The target was a DUF1566 domain-containing protein from Burkholderiaceae.

Target sequence: MSTISIAAATVPELAEGEIYVGVVANTAGQLHHVILLPGDNDDASWQAQMDWAKSIGGDLPTRIEHLFLLANHRDQFEPDAYWSNEPDTDPSYSGWAWYQYFTNGLQDGYHQSLELRARAVRRLSI

Starting antibody Fv, numbered sequentially along each chain: VH: QITLKESGPTLVKPTQTLTLTCTVSGFSLTSPVDNWIRQPPGKALEWLGVIFSDGYTDYNAAFMSRLTITKDNSKNQVVLTMNNMDPVDTATYYCARIVKRSSSYQIDYWGQGTLVTVSS VL: DIQMTQSPSSLSASVGDRVTITCKASQDIFEFLAWYQQKPGKAPKLLIYDATNRATGVPDRFSGSGYGTDFTFTISSLQPEDIATYFCQQHLSFRLTFGQGTKLEIK

In silico complex, binder last:
């Protein structure tokens, strides 16, 4: 029986107000450290929140990253809905995007015109 | 003072198109979200559709084939158009403003309503 | 779509009585339920939002409770001006749905 030795993951250095979320794989299997940035942006359209997140050096969370945030950092969010960075890829839902409720845990989609809150993350490849 | 007022015909013949106008004051249509809701006599309220500040519309699936909501921000007006009216469409029609409080969307102001009768 | 089932459909009570109306949602809507009063010939008026919060200017005799799927609206001491139809509305989904209403009459 062979064994595999895996080096321990090192938590990256955090700036003031940042919160370490964890390690998440994207759909291509690439691992990233996920770090929650300070700031909680008031209701705006999906594109406005995407632009805002970029302006502070981050990105909106994916649906998977939102689940990590919901499970482990719920107290860092208003009891409200937050935009993800994921547009709906179904052609019959063109112009829709996914969002996360931090009240009930529901993930759902609606047209990008809907004004919802946002928080941003940054990612570091491992 | 926030007000919404519906105007339009009170009598429509079957197959005709209903056009109702909601005139708003005390707020700008570039900001809040506006809805049309109806109440058939003695029955529950039915949500018809919504128009967002950017002009995107979402409709109740039961009505979407015959329903159009548009707006004119310069006139502070939201317009409901419903094609092919039938006697079962007899109802009081309301426009209503949705406001967001925390994670929820609620109607905080209703128009006074206009009864539309569909008959021969 | 989220179905709202309200009971009773009508209710008759005396001035000073405690009145209770219930509303059930077909799925978990958490606290996202509103109650409205609709007097004859008038548009509905918001009384309660988020299950328990009184809207501005609503008298203390009106209250709401519940979470999830089962909700209750109470008038603690019925007044003559409370003759109206009362209905619930879920506000979890942007595609709003409404209870059938309870017609309240005073003996």
């Amino acid at each position: 029986m062979s064994t595999i030795s895996i080096a321990a993951a090192t938590v990256p250095e955090l700036a003031e107000g940042e919160i370490y979320v964890g390690v998440v794989a994207n759909t291509a299997g690439q691992l990233h450290h996920v770090i929650l940035l300070p700031g909680d942006n008031d209701d705006a359209s999906w594109q406005a929140q995407m632009d805002w997140a970029k302006s502070i050096g981050g990105d909106l969370p994916t649906r998977i990253e939102h689940l990590f945030l919901l499970a482990n950092h719920r107290d860092q969010f208003e009891p409200d809905a937050y935009w993800s960075n994921e547009p709906d890829t179904d052609p019959s839902y063109s112009g829709w995007a996914w969002y996360q409720y931090f009240t009930n845990g529901l993930q759902d989609g609606y047209h990008q015109s809907l004004e919802l809150r946002a928080r941003a993350v940054r990612r570091l490849s491992i | 003072q926030i007000t919404l007022k519906e105007s339009g015909p009170t009598l429509v013949k079957p197959t005709q198109t209903l056009t109702l106008t909601c005139t708003v004051s005390g707020f700008s249509l570039t900001s809040p979200v506006d809805n049309w809701i109806r109440q058939p006599p003695g029955k529950a309220l039915e949500w018809l559709g919504v128009i967002f500040s950017d002009g995107y519309t979402d409709y109740n699936a039961a009505f979407m084939s015959r329903l159009t909501i548009t707006k004119d921000n310069s006139k502070n007006q939201v317009v409901l158009t419903m094609n092919n009216m039938d006697p079962v469409d007899t109802a009081t029609y309301y426009c209503a403003r949705i406001v967001k409080r925390s994670s929820s969307y609620q109607i905080d102001y209703w128009g006074q309503g206009t009864l539309v009768t569909v008959s021969s | 779509d989220i179905q709202m089932t309200q009971s009773p459909s009508s209710l008759s009570a005396s001035v000073g009585d405690r009145v209770t109306i219930t509303c059930k949602a077909s799925q978990d809507i958490f606290e996202f339920l509103a109650w409205y009063q609709q007097k004859p010939g008038k548009a509905p008026k918001l009384l309660i939002y988020d299950a328990t919060n009184r809207a501005t200017g609503v008298p203390d005799r009106f209250s709401g409770s519940g979470y999830g799927t089962d909700f209750t609206f109470t008038i603690s001491s019925l007044q003559p001006e409370d003759i109206a139809t009362y209905f619930c509305q879920q506000h979890l989904s942007f595609r709003l749905t409404f209870g059938q209403g309870t017609k309240l009459e005073i003996k």

All structures and effects on binding described here were predicted computationally rather than measured.

## Variant 1

Heavy-chain S53G with light-chain H91F was predicted to favor binding over the starting design. Gly53 only grazed the target, as serine had, and neither side chain at position 91 made steady contact, so the effect was probably indirect. Among the surrounding changes, light-chain Glu31 gained a hydrogen bond to target Thr103, while heavy-chain Asp54 lost one to target Ser113. Both mutations were kept, making this the reference, the best design so far.

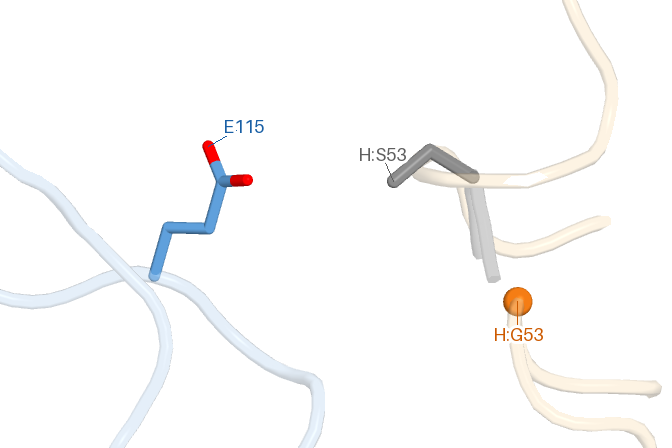
Heavy-chain S53G near target Glu115, with the old side chain gray, the new orange and target residues blue. Only one of the repeated predictions is pictured each time, with dashes for its possible hydrogen bonds; the text goes by what most predictions agree on, which may be fewer bonds.

## Variant 2

Within the heavy chain, K100I and S102R sharply decreased predicted affinity. Lys100 in CDR-H3 had formed salt bridges with target Asp43 and Asp80, while Ser102 only brushed Asp80. The variant could not be placed reliably on the target, plausibly because isoleucine cannot pair with those acids. The reference stood.

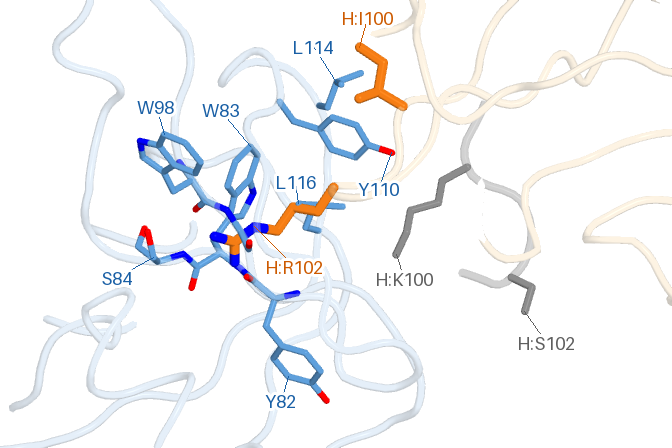
Heavy-chain K100I and S102R overlaid on the reference pose, with target residues including Tyr110, Leu114 and Leu116.

## Variant 3

Heavy-chain F52N and K100V with light-chain E31F greatly reduced modelled affinity and were discarded. Phe52 had rested against target His111 and Leu114, and Glu31 had hydrogen-bonded to target Thr103 and Asn104. An aromatic ring, the lysine charge and a polar partner disappeared together, and no dependable structure emerged to suggest which mattered most.

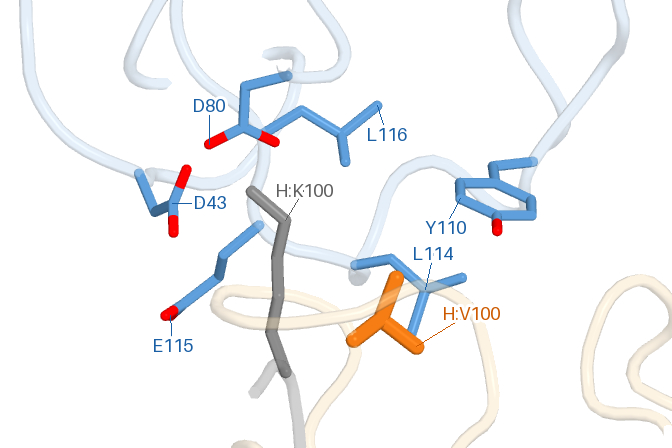
Heavy-chain K100V overlaid on the reference pose, with target Asp43, Asp80 and Leu116.

## Variant 4

Introducing heavy-chain F52W and S102D with light-chain F30G lowered predicted binding steeply, and none was kept. The binding geometry was uncertain. Glycine removed the ring that had lain against target Asn104 and Leu106, tryptophan may have crowded its site, and aspartate may have repelled target Asp80.

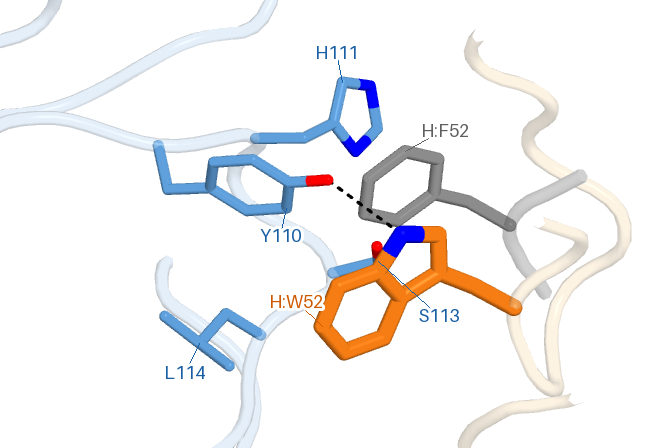
Heavy-chain F52W with target Tyr110, His111, Ser113 and Leu114.

## Variant 5

With heavy-chain D54K alone, the antibody became a much weaker predicted binder. Asp54 in CDR-H2 had sat against target Ser113. A long, positive side chain apparently suited this spot poorly, though the variant's structure was too uncertain to show why. Aspartate stayed.

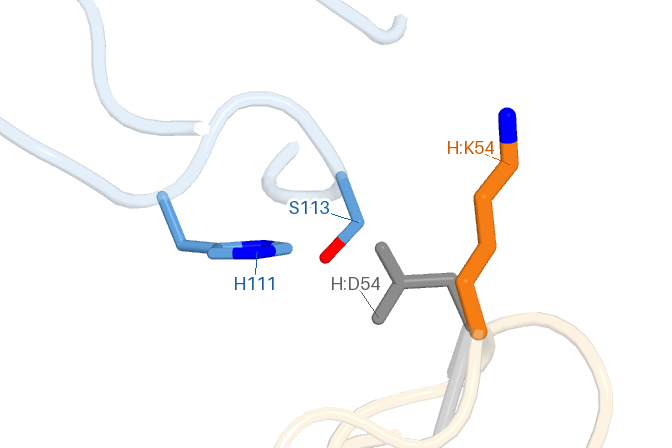
Heavy-chain D54K overlaid on the reference pose, with target His111 and Ser113.

## Variant 6

The computed outcome of heavy-chain K100N and S102R was a large loss of binding. Arg102 formed a salt bridge with target Asp80 and a hydrogen bond to Tyr101, but Asn100 lay against target Glu115, both lysine salt bridges were gone, and the antibody shifted. A nearby positive charge seemingly could not stand in for Lys100, and the reference was retained.

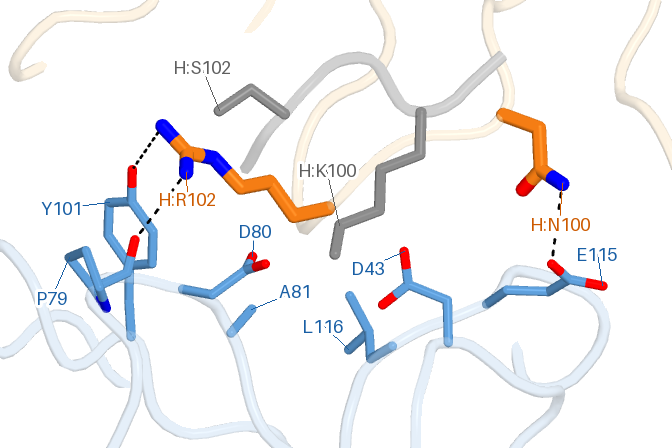
Heavy-chain K100N and S102R with target Asp43, Asp80, Tyr101 and Glu115.

## Variant 7

Heavy-chain S103P, within CDR-H3, favored binding in the prediction. Serine had contacted target Asp80 and hydrogen-bonded to Tyr101, whereas proline nestled against target Tyr101 and Thr103. Its nonpolar ring and stiffer backbone may have outweighed the lost bond. Heavy-chain Asp54 also regained its hydrogen bond to target Ser113. This variant became the reference.

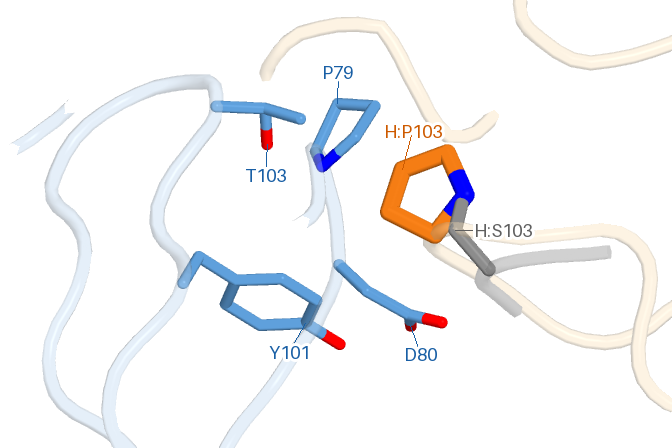
Heavy-chain S103P with target Pro79, Asp80, Tyr101 and Thr103.

## Variant 8

Heavy-chain S102R with light-chain L92I did not appreciably alter predicted affinity. Arginine replaced serine's hydrogen bond to target Asp80 with salt bridges to Asp42, Asp43 and Asp80, and isoleucine made firmer contact with target Leu106. Repulsion from nearby target Arg117, or the cost of stripping water from the charges, may have offset these gains. Neither mutation was adopted.

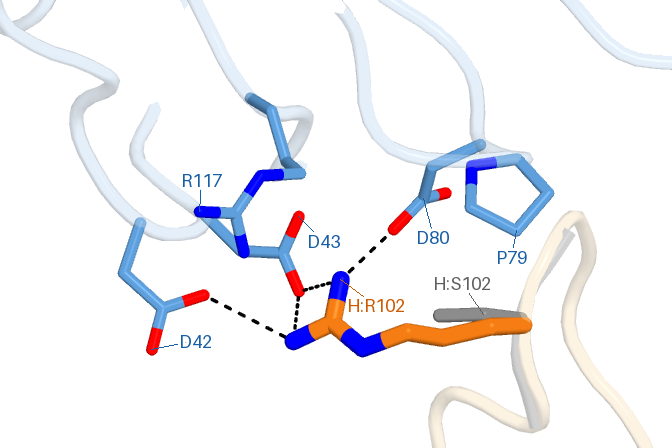
Heavy-chain S102R with target Asp42, Asp43, Asp80 and Arg117.

## Variant 9

The heavy-chain mutations S31N, I98T and D108A greatly enhanced predicted affinity. In CDR-H1, Ser31 had only skimmed target Glu115, but the longer asparagine settled against it and hydrogen-bonded to the backbone of target Ser113. Positions 98 and 108 made no steady target contact before or after, yet may have helped by shaping CDR-H3, so Asn31 cannot take sole credit. All three entered the reference.

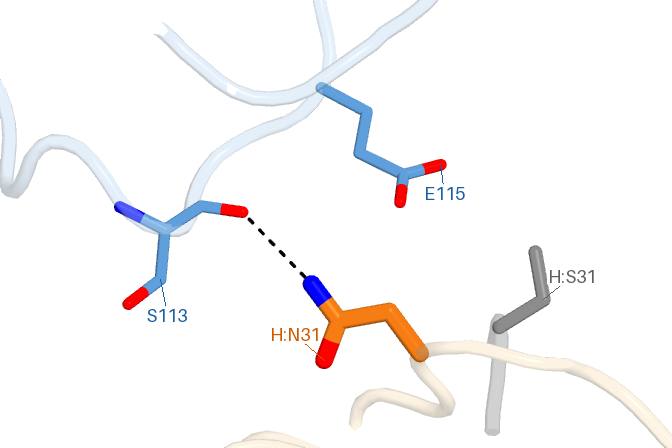
Heavy-chain S31N with target Ser113 and Glu115.

## Variant 10

Introducing heavy-chain N31S, S102D and P103S markedly lowered modelled binding. Ser31 lost the backbone hydrogen bond, Ser103 gave up contact with target Tyr101 and Thr103, and Asp102 lacked serine's bond to target Asp80, perhaps because the acids repelled each other. The reference was unchanged.

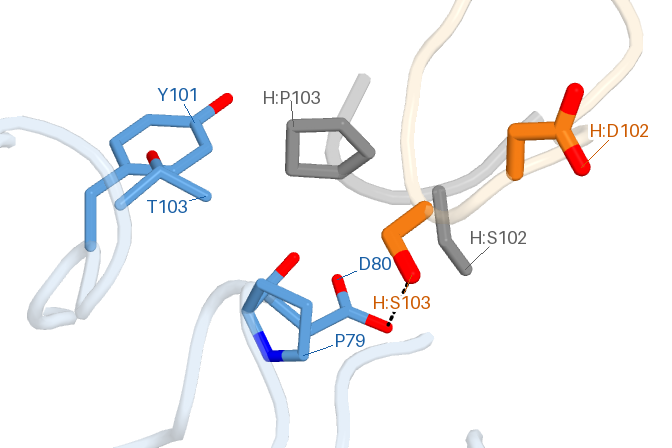
Heavy-chain P103S and S102D with target Asp80, Tyr101 and Thr103.

## Variant 11

Once heavy-chain P103H and light-chain F94K were introduced, the antibody was expected to bind more weakly. Histidine touched target Pro79 instead of Tyr101. Lysine hydrogen-bonded to target Tyr99 and stayed against Tyr110, but lost phenylalanine's contact with Leu114. The new contacts apparently did not repay the lost hydrophobic packing, and both mutations were dropped.

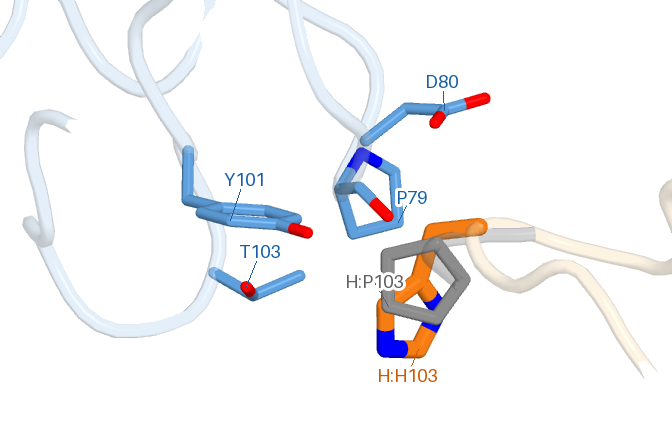
Heavy-chain P103H with target Pro79, Asp80, Tyr101 and Thr103.

## Variant 12

The predicted result of light-chain F32N alone was a large loss of binding. Phe32 in CDR-L1 had leaned on target Tyr101, whereas asparagine scarcely reached target Asn104. Heavy-chain Pro103 also lost contact with target Asp80 and Tyr101, suggesting that the aromatic ring supported packing by both chains. Phenylalanine stayed.

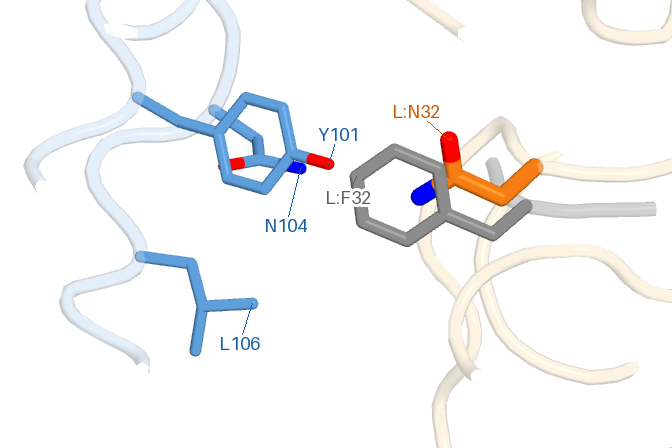
Light-chain F32N with target Tyr101, Asn104 and Leu106.

## Variant 13

Heavy-chain Y105P with light-chain F32M and F94W strongly disfavored modelled binding. Proline lost tyrosine's contact with target Leu114 and its hydrogen bond to the Glu115 backbone. Methionine, though hydrophobic, did not hold target Tyr101. Tryptophan preserved contact with target Tyr110 and Leu114, making it a less likely cause. None was carried forward.

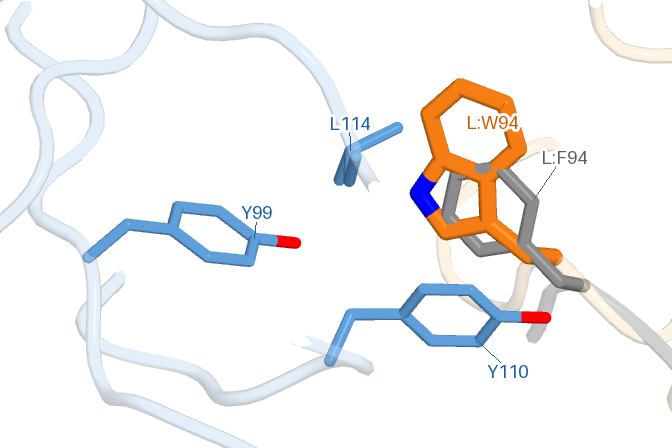
Light-chain F94W with target Tyr99, Tyr110 and Leu114.

## Variant 14

Heavy-chain K100Y with light-chain E31R and F32V severely decreased predicted affinity, leaving the reference in place. The original side chains had engaged the target's Asp43 and Asp80 pair, Asn104 and Tyr101, respectively. No trustworthy complex was obtained, but the loss was consistent with earlier replacements of Lys100 and Phe32.

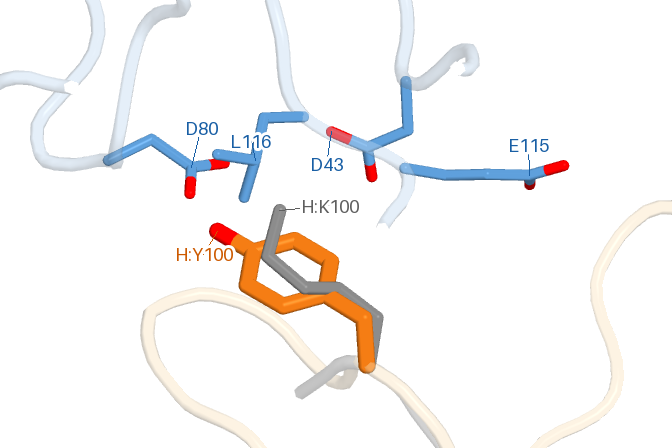
Heavy-chain K100Y overlaid on the reference pose, with target Asp43, Asp80, Glu115 and Leu116.

## What the predictions favored

Variant 9 was best overall, with far better predicted binding than the start. It carried heavy-chain S31N, S53G, I98T, S103P and D108A, and light-chain H91F.

Final sequence: VH: QITLKESGPTLVKPTQTLTLTCTVSGFSLTNPVDNWIRQPPGKALEWLGVIFGDGYTDYNAAFMSRLTITKDNSKNQVVLTMNNMDPVDTATYYCARTVKRSPSYQIAYWGQGTLVTVSS VL: DIQMTQSPSSLSASVGDRVTITCKASQDIFEFLAWYQQKPGKAPKLLIYDATNRATGVPDRFSGSGYGTDFTFTISSLQPEDIATYFCQQFLSFRLTFGQGTKLEIK

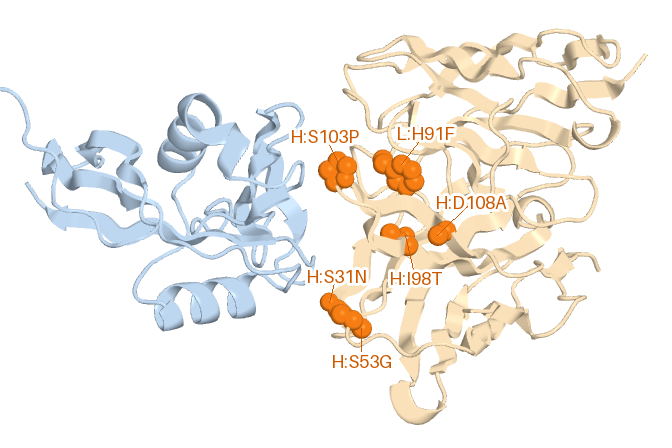
The final complex, with the target pale blue, the binder pale orange and mutated side chains as orange spheres.

The predictions favored lysine at heavy-chain 100, facing target Asp43 and Asp80, and rings against target Tyr101, supplied by heavy-chain Pro103 and light-chain Phe32. The target's Tyr110 and Leu114 patch was covered by aromatics: heavy-chain Phe52, Tyr56 and Tyr105, and light-chain Phe94. Polar side chains completed the interface, with heavy-chain Asn31 and Asp54 bonding to target Ser113, heavy-chain Ser102 to target Asp80, and light-chain Glu31 to target Asn104.

The clearest changes to avoid were lysine at heavy-chain 54 and asparagine at light-chain 32. Replacing heavy-chain Lys100 or placing aspartate at heavy-chain 102 also accompanied large predicted losses, though always alongside other mutations. Extra salt bridges did not guarantee a predicted gain.